# Nanobody mutations at an interface with an alkaline-shock protein

The starting design was a 122-residue nanobody modelled against a helical surface and neighbouring strand of an alkaline-shock protein from unclassified Candidatus Epulonipiscium. All structures and binding outcomes were predicted by computation rather than measured. Residues are numbered sequentially along each chain, not by an antibody scheme.

Target (possibly a single domain): MQRIANEQGDIEINEDVIASICGICAGECYGIVGMASRNVKDGIVKLLLRDNVTKGIAVKPNGDHIDIDFHIIVEYGTKISAVTDNLMHTIRYKLKEMLDLKVGTIKIFVEGVRVSY

Starting nanobody: QVQLQESGGGLVQAGGSLRLSCAASGNTDSIFLTGWYRQAPGKEREFVASILVTGGTNYADSVKGRFTISRDNAKNTVYLQMNSLKPEDTAVYYCAVYTVEGPFPYRTKSYWGQGTQVTVSS

Folding the sequences together gives this model.
Amino acid sequence: MQRIANEQGDIEINEDVIASICGICAGECYGIVGMASRNVKDGIVKLLLRDNVTKGIAVKPNGDHIDIDFHIIVEYGTKISAVTDNLMHTIRYKLKEMLDLKVGTIKIFVEGVRVSY
Amino acid sequence: QVQLQESGGGLVQAGGSLRLSCAASGNTDSIFLTGWYRQAPGKEREFVASILVTGGTNYADSVKGRFTISRDNAKNTVYLQMNSLKPEDTAVYYCAVYTVEGPFPYRTKSYWGQGTQVTVSS
């Protein structure tokens, strides 16, 4: 549980709640197959299932805002920069609207590309 | 579509308590987050508290330790227990739900109540 400051004082952050919301909102973004993890030892990337999607999302307090890392798998044939730009805009908008959270840096790690079925 | 009915607002002395209720009806199965927000005259709407469908909660620092959000899944109702109320808690309190709708790509949508007045006198 972390704290950040805003205009009304500090907001107590539950990082798992925020990561859960981020995972749900990322599903709104065209071109994202889902969240991913990369095994440190062998480098194998896996698509995270529903209960584990937050393992692909890191929420880090930073002063009066939060920084967020996303690890994603994208759909083949999409323009990656368009996918990542849309994810960033969507997340900033939704967290401001839902939780009044100020988002600083969003880093997006494209861990894999999936051919659509 | 979801309809929300807020209740429980009113006038209370500083130090007192109120319990707000937000009853959801309609297509409630798609709700993933319910939140309480408030707006005092001349100020922007601000976040108060939220609860995930899975139970995780988040609070504004200004209300932590005084307010508790909870959910009764059987009644599709979310509560905000407000204790140790202060005059600065005076505001219109809004309930909102956030849904995930449609097939992929999803849309997150919000549905808002009409608001309930809470007035805390000195």

The binder's Phe32, Leu33, Tyr37 and Tyr98 surrounded target Met98, while its Phe47 and Leu52 met target Leu99 and Val17, respectively. Its CDR3 hydrogen-bonded to target Gly27, Glu28, Lys94 and Glu97. Framework residues Asp61 and Lys64 formed salt bridges with target Arg3 and Glu12.

## Round 1: asparagine 58 to lysine

The Lys58 variant's predicted interaction was far weaker than the baseline's. In CDR2, Asn58 had grazed target Glu12, Ile13, Asn14 and Leu99; the variant could not be placed reliably. Lysine was perhaps too long here, despite the nearby glutamate.

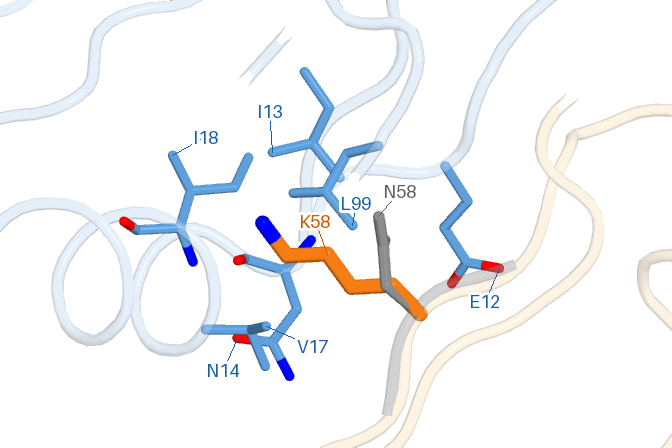
Asn58 to lysine, overlaid on the earlier pose near target Glu12 and Leu99, with the old side chain gray, the new one orange and target residues blue. The close-ups each come from a single predicted structure, whose polar contacts are dashed; the text goes by what most predictions agree on, which may be fewer bonds.

## Round 2: leucine 52 to arginine

Arginine 52 was expected to leave the binder much less able to bind. The CDR2 leucine had rested against target Val17, a nonpolar partner probably ill suited to a long, charged side chain. No dependable pose emerged.

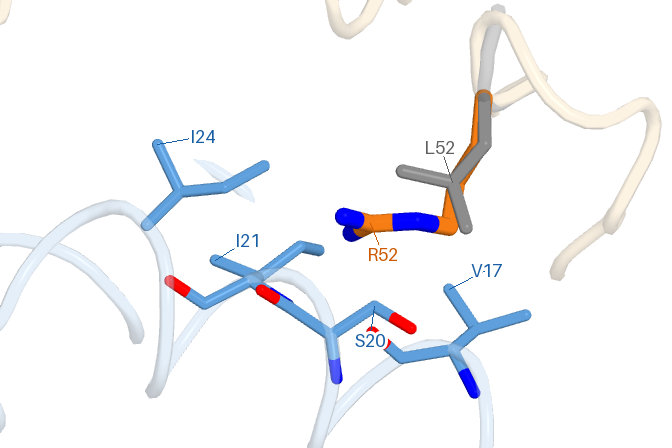
Leu52 to arginine, overlaid on the earlier pose near target Val17 and Ser20.

## Round 3: phenylalanine 32 to leucine

With leucine 32, predicted binding suffered greatly. The CDR1 phenylalanine had spanned target Ile24 and Met98. The variant's placement was uncertain, suggesting that leucine was too small to replace the ring.

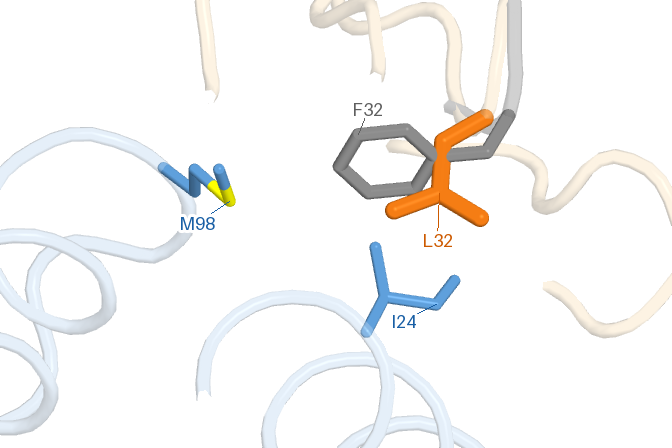
Phe32 to leucine, overlaid on the earlier pose near target Ile24 and Met98.

## Round 4: leucine 33 to valine

When valine 33 was tried, modelled binding dropped. Leu33 in CDR1 had contacted target Met98, whereas the variant did not dock convincingly. A side chain branching next to the backbone may have fitted poorly.

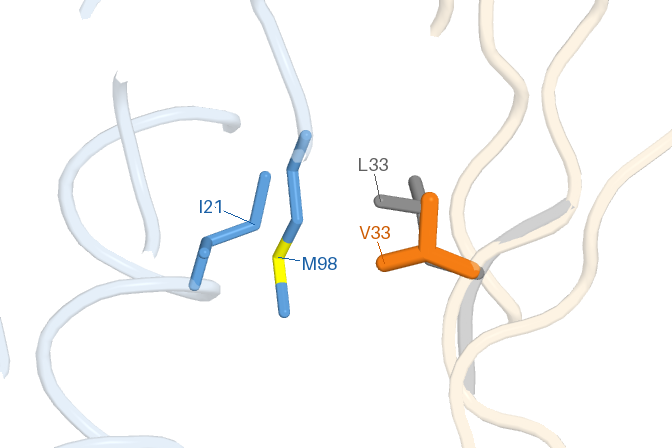
Leu33 to valine, overlaid on the earlier pose near target Ile21 and Met98.

## Round 5: leucine 52 to phenylalanine

In silico, the Phe52 variant's affinity declined relative to the baseline. No reliable pose replaced leucine's contact with target Val17. Phenylalanine, like arginine, is larger than leucine, so space was probably limited.

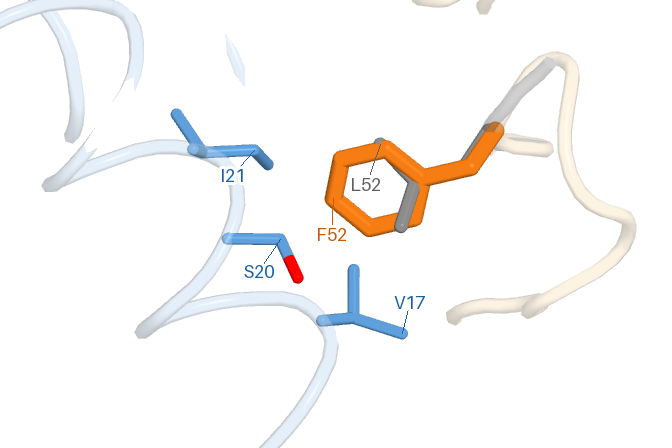
Leu52 to phenylalanine, overlaid on the earlier pose near target Val17 and Ile21.

## Round 6: tyrosine 98 to valine and proline 105 to threonine

This CDR3 double variant lost much of the baseline's predicted strength. Tyr98 had lain against target Met98 and hydrogen-bonded to the target's Glu97 backbone; Pro105 had only brushed target Gly27 and Glu28. The pose became uncertain, and this round could not separate the two mutations.

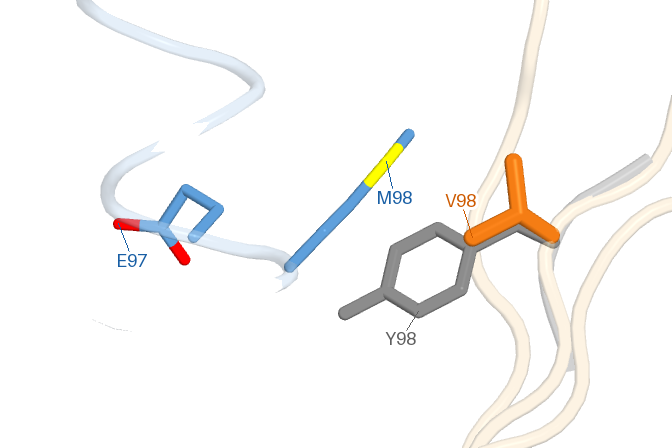
Tyr98 to valine, overlaid on the earlier pose near target Glu97 and Met98.

## Round 7: tyrosine 98 to valine

Valine 98 alone was predicted to leave the binder far less able to bind. Again no trustworthy pose emerged, so this mutation could account for the preceding result. Valine lacks both the ring and the hydroxyl, and presumably left target Met98 poorly covered.

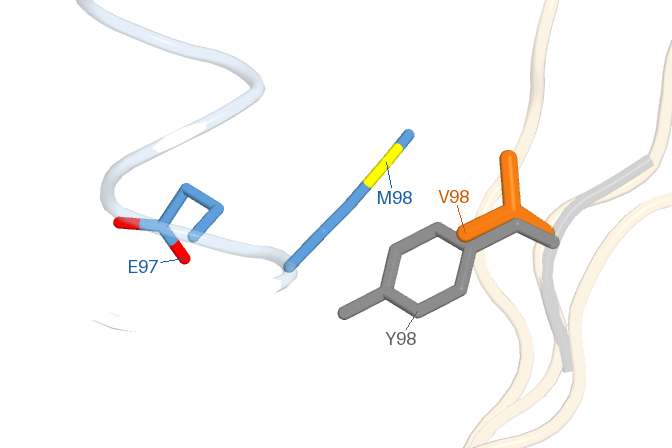
Tyr98 to valine alone, overlaid on the earlier pose near target Glu97 and Met98.

## Round 8: threonine 108 to tyrosine

With tyrosine 108, computed binding suffered severely. Thr108 in CDR3 had touched target Cys25 and hydrogen-bonded to target Glu28 and Lys94 through both backbone and side chain. The variant's placement was unreliable; a bulky ring probably disrupted this compact polar network.

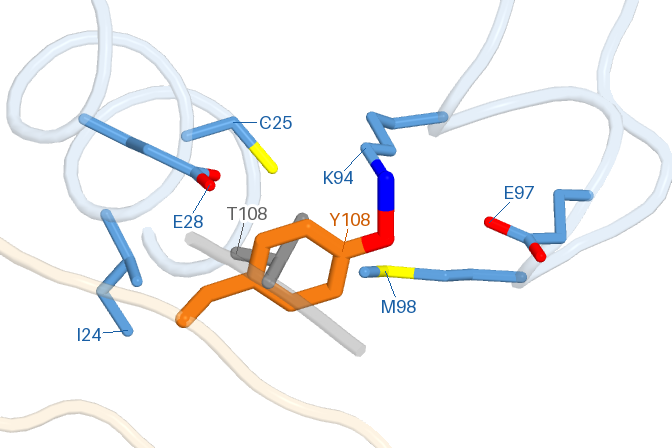
Thr108 to tyrosine near target Cys25, Glu28 and Lys94.

## Round 9: valine 53 to proline and tyrosine 106 to valine

With both mutations, modelled binding rose, and the pair entered the baseline. CDR2 position 53 had no consistent target contact before or after. In CDR3, Val106 kept tyrosine's backbone hydrogen bond to target Gly27 and added packing against Gly27 and Glu28. Binder Phe104 also gained contacts with target Gly27 and Ile32. The loop may have settled closer, but neither mutation was tested alone.

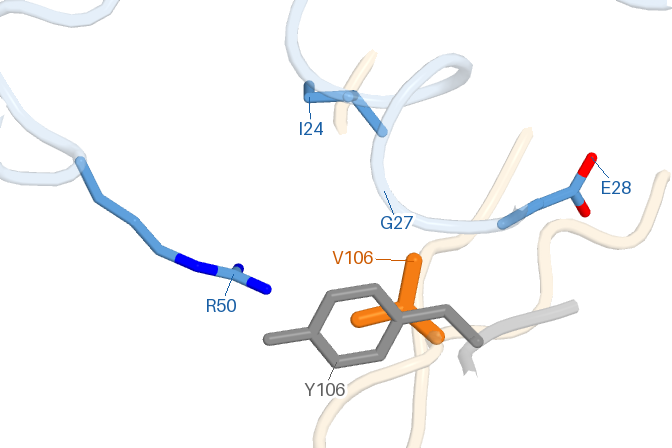
Tyr106 to valine near target Gly27 and Glu28.

## Round 10: leucine 33 to isoleucine

The Ile33 variant's computed affinity fell far below the new baseline's. Leu33 now contacted target Ile21 as well as Met98, while the variant had no dependable pose. Isoleucine matches leucine in size but branches like valine, suggesting that shape mattered.

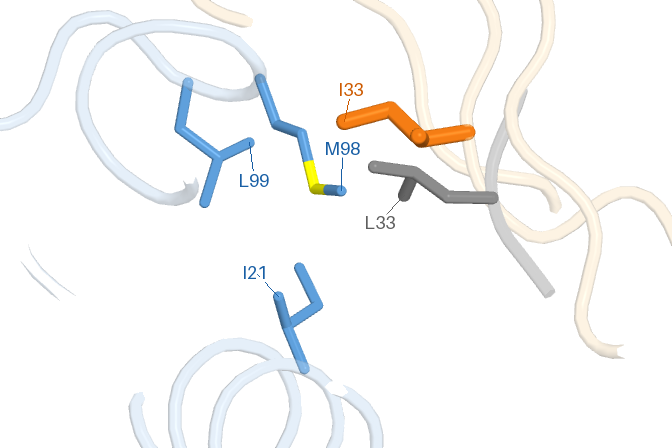
Leu33 to isoleucine near target Ile21, Met98 and Leu99.

## Round 11: serine 50 and tyrosine 98 to aspartate

The double aspartate variant's predicted interaction was much weaker than the baseline's. Ser50 in CDR2 had skimmed target Val17 and Leu99, and Tyr98 had covered target Met98. Docking became unreliable. Burying charge against these nonpolar residues was probably costly, though each mutation's share was unknown.

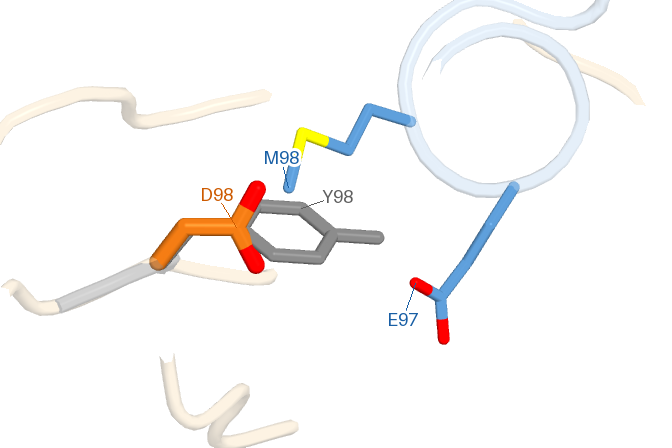
Tyr98 to aspartate, overlaid on the earlier pose near target Glu97 and Met98.

## Round 12: leucine 33 to aspartate and phenylalanine 104 to lysine

These mutations were expected to leave the binder much less able to bind. Leu33 had met target Ile21 and Met98, and CDR3 Phe104 had met target Gly27 and Ile32. No convincing pose remained. Charge beside target Met98 was a plausible cause, but the lysine's effect was not isolated.

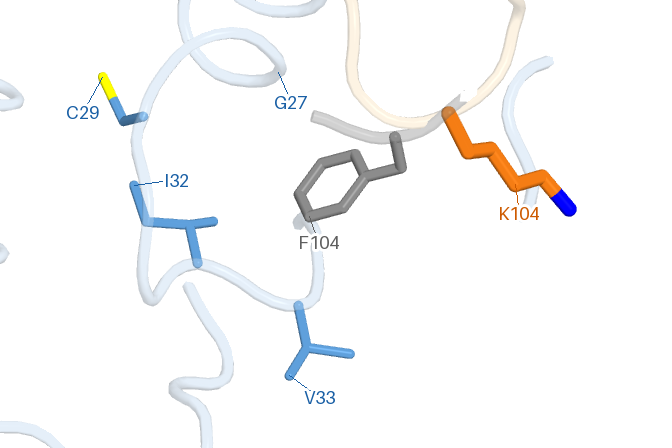
Phe104 to lysine, overlaid on the earlier pose near target Gly27 and Ile32.

## Round 13: proline 105 to leucine

With leucine 105, predicted binding suffered. Proline had leaned on target Glu28, whereas leucine made no persistent contact. Binder Val100 also lost target Ile24, and Phe104 lost target Gly27 and Ile32. Proline's rigidity may have held CDR3 in shape.

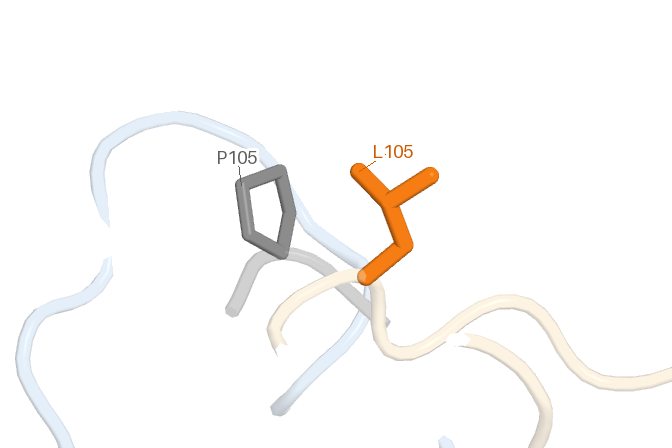
Pro105 to leucine, with the earlier binder overlaid on the new pose and no target residue close enough to draw.

## Round 14: phenylalanine 104 to proline

When proline 104 was tried, modelled binding rose, and the mutation was retained. Phenylalanine's contacts with target Gly27 and Ile32 disappeared, while binder Phe47 gained a backbone hydrogen bond to target Asp100. Local contacts did not explain the gain; a second proline may have stiffened the loop.

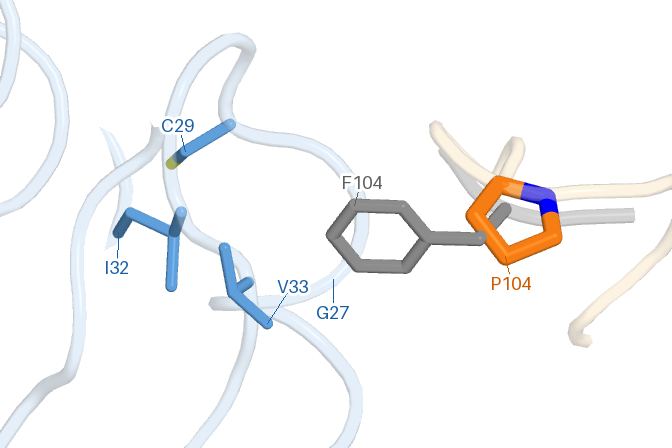
Phe104 to proline near target Gly27 and Ile32.

## Round 15: glycine 56 to tyrosine

In silico, the Tyr56 variant's affinity declined sharply relative to the baseline. The CDR2 glycine had only grazed target Ile13 and Val17. Tyrosine packed against Val17, but binder Phe47 lost its hydrogen bond to target Asp100. The ring may have shifted the binder or strained a backbone suited to glycine.

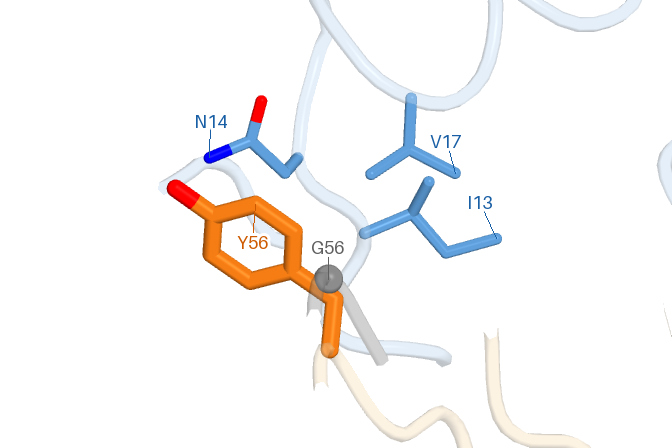
Gly56 to tyrosine near target Ile13, Asn14 and Val17.

## Round 16: asparagine 58 to alanine

The Ala58 variant's predicted interaction gained strength over the baseline, and the mutation was kept. Asn58 had by then packed against target Val17; alanine only brushed target Glu12, Ile13 and Leu99, and binder Phe32 lost a contact with target Ile21. These losses did not explain the gain, but together with the lysine result, the outcome suggested a preference for a small residue.

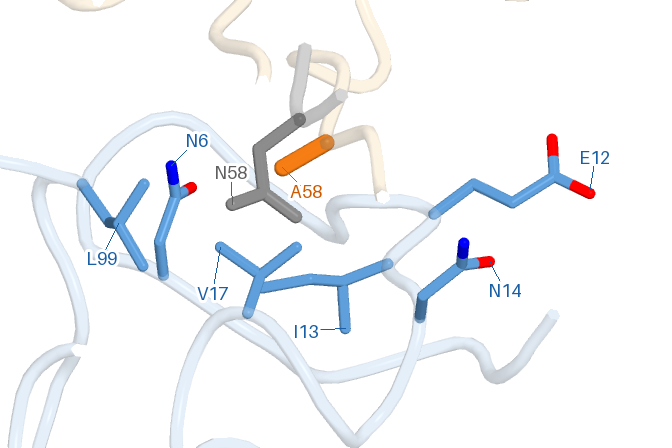
Asn58 to alanine near target Glu12, Ile13, Val17 and Leu99.

## The resulting design

The best design combined Pro53, Ala58, Pro104 and Val106. It was predicted to bind far better than the start, with a confidently modelled interface.

Final nanobody: QVQLQESGGGLVQAGGSLRLSCAASGNTDSIFLTGWYRQAPGKEREFVASILPTGGTAYADSVKGRFTISRDNAKNTVYLQMNSLKPEDTAVYYCAVYTVEGPPPVRTKSYWGQGTQVTVSS

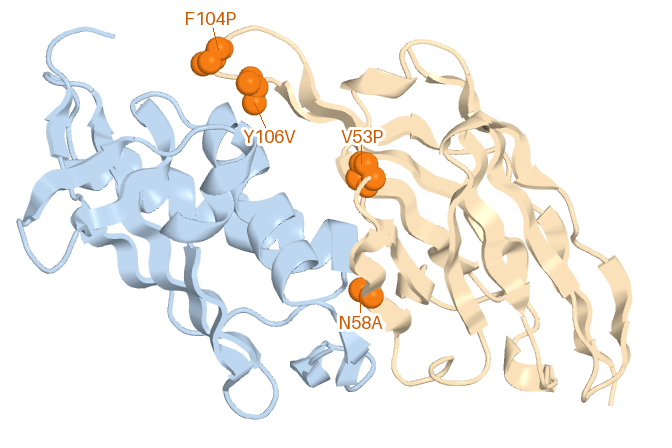
The final complex, with the target pale blue, the binder pale orange and side chains differing from the start as orange spheres.

## What the predictions favored

The predictions favored nonpolar cover for target Met98, supplied by binder Phe32, Leu33, Tyr37 and Tyr98. They preferred aromatic rings at binder positions 32 and 98, and leucine at both 33 and 52, the latter facing target Val17 and Ser20. Binder Phe47 covered target Leu99.

Around this core, binder Thr57, Tyr59 and Val106 made backbone hydrogen bonds with target Asn14, Glu12 and Gly27, respectively, and the starting salt bridges no longer featured. Small, polar Thr108 suited target Glu28 and Lys94. The models also favored prolines at binder positions 104 and 105, and small residues at 56 and 58. They disfavored added bulk at 52, 56, 58 and 108, branching next to the backbone at 33, and variants that brought charge to the nonpolar patch.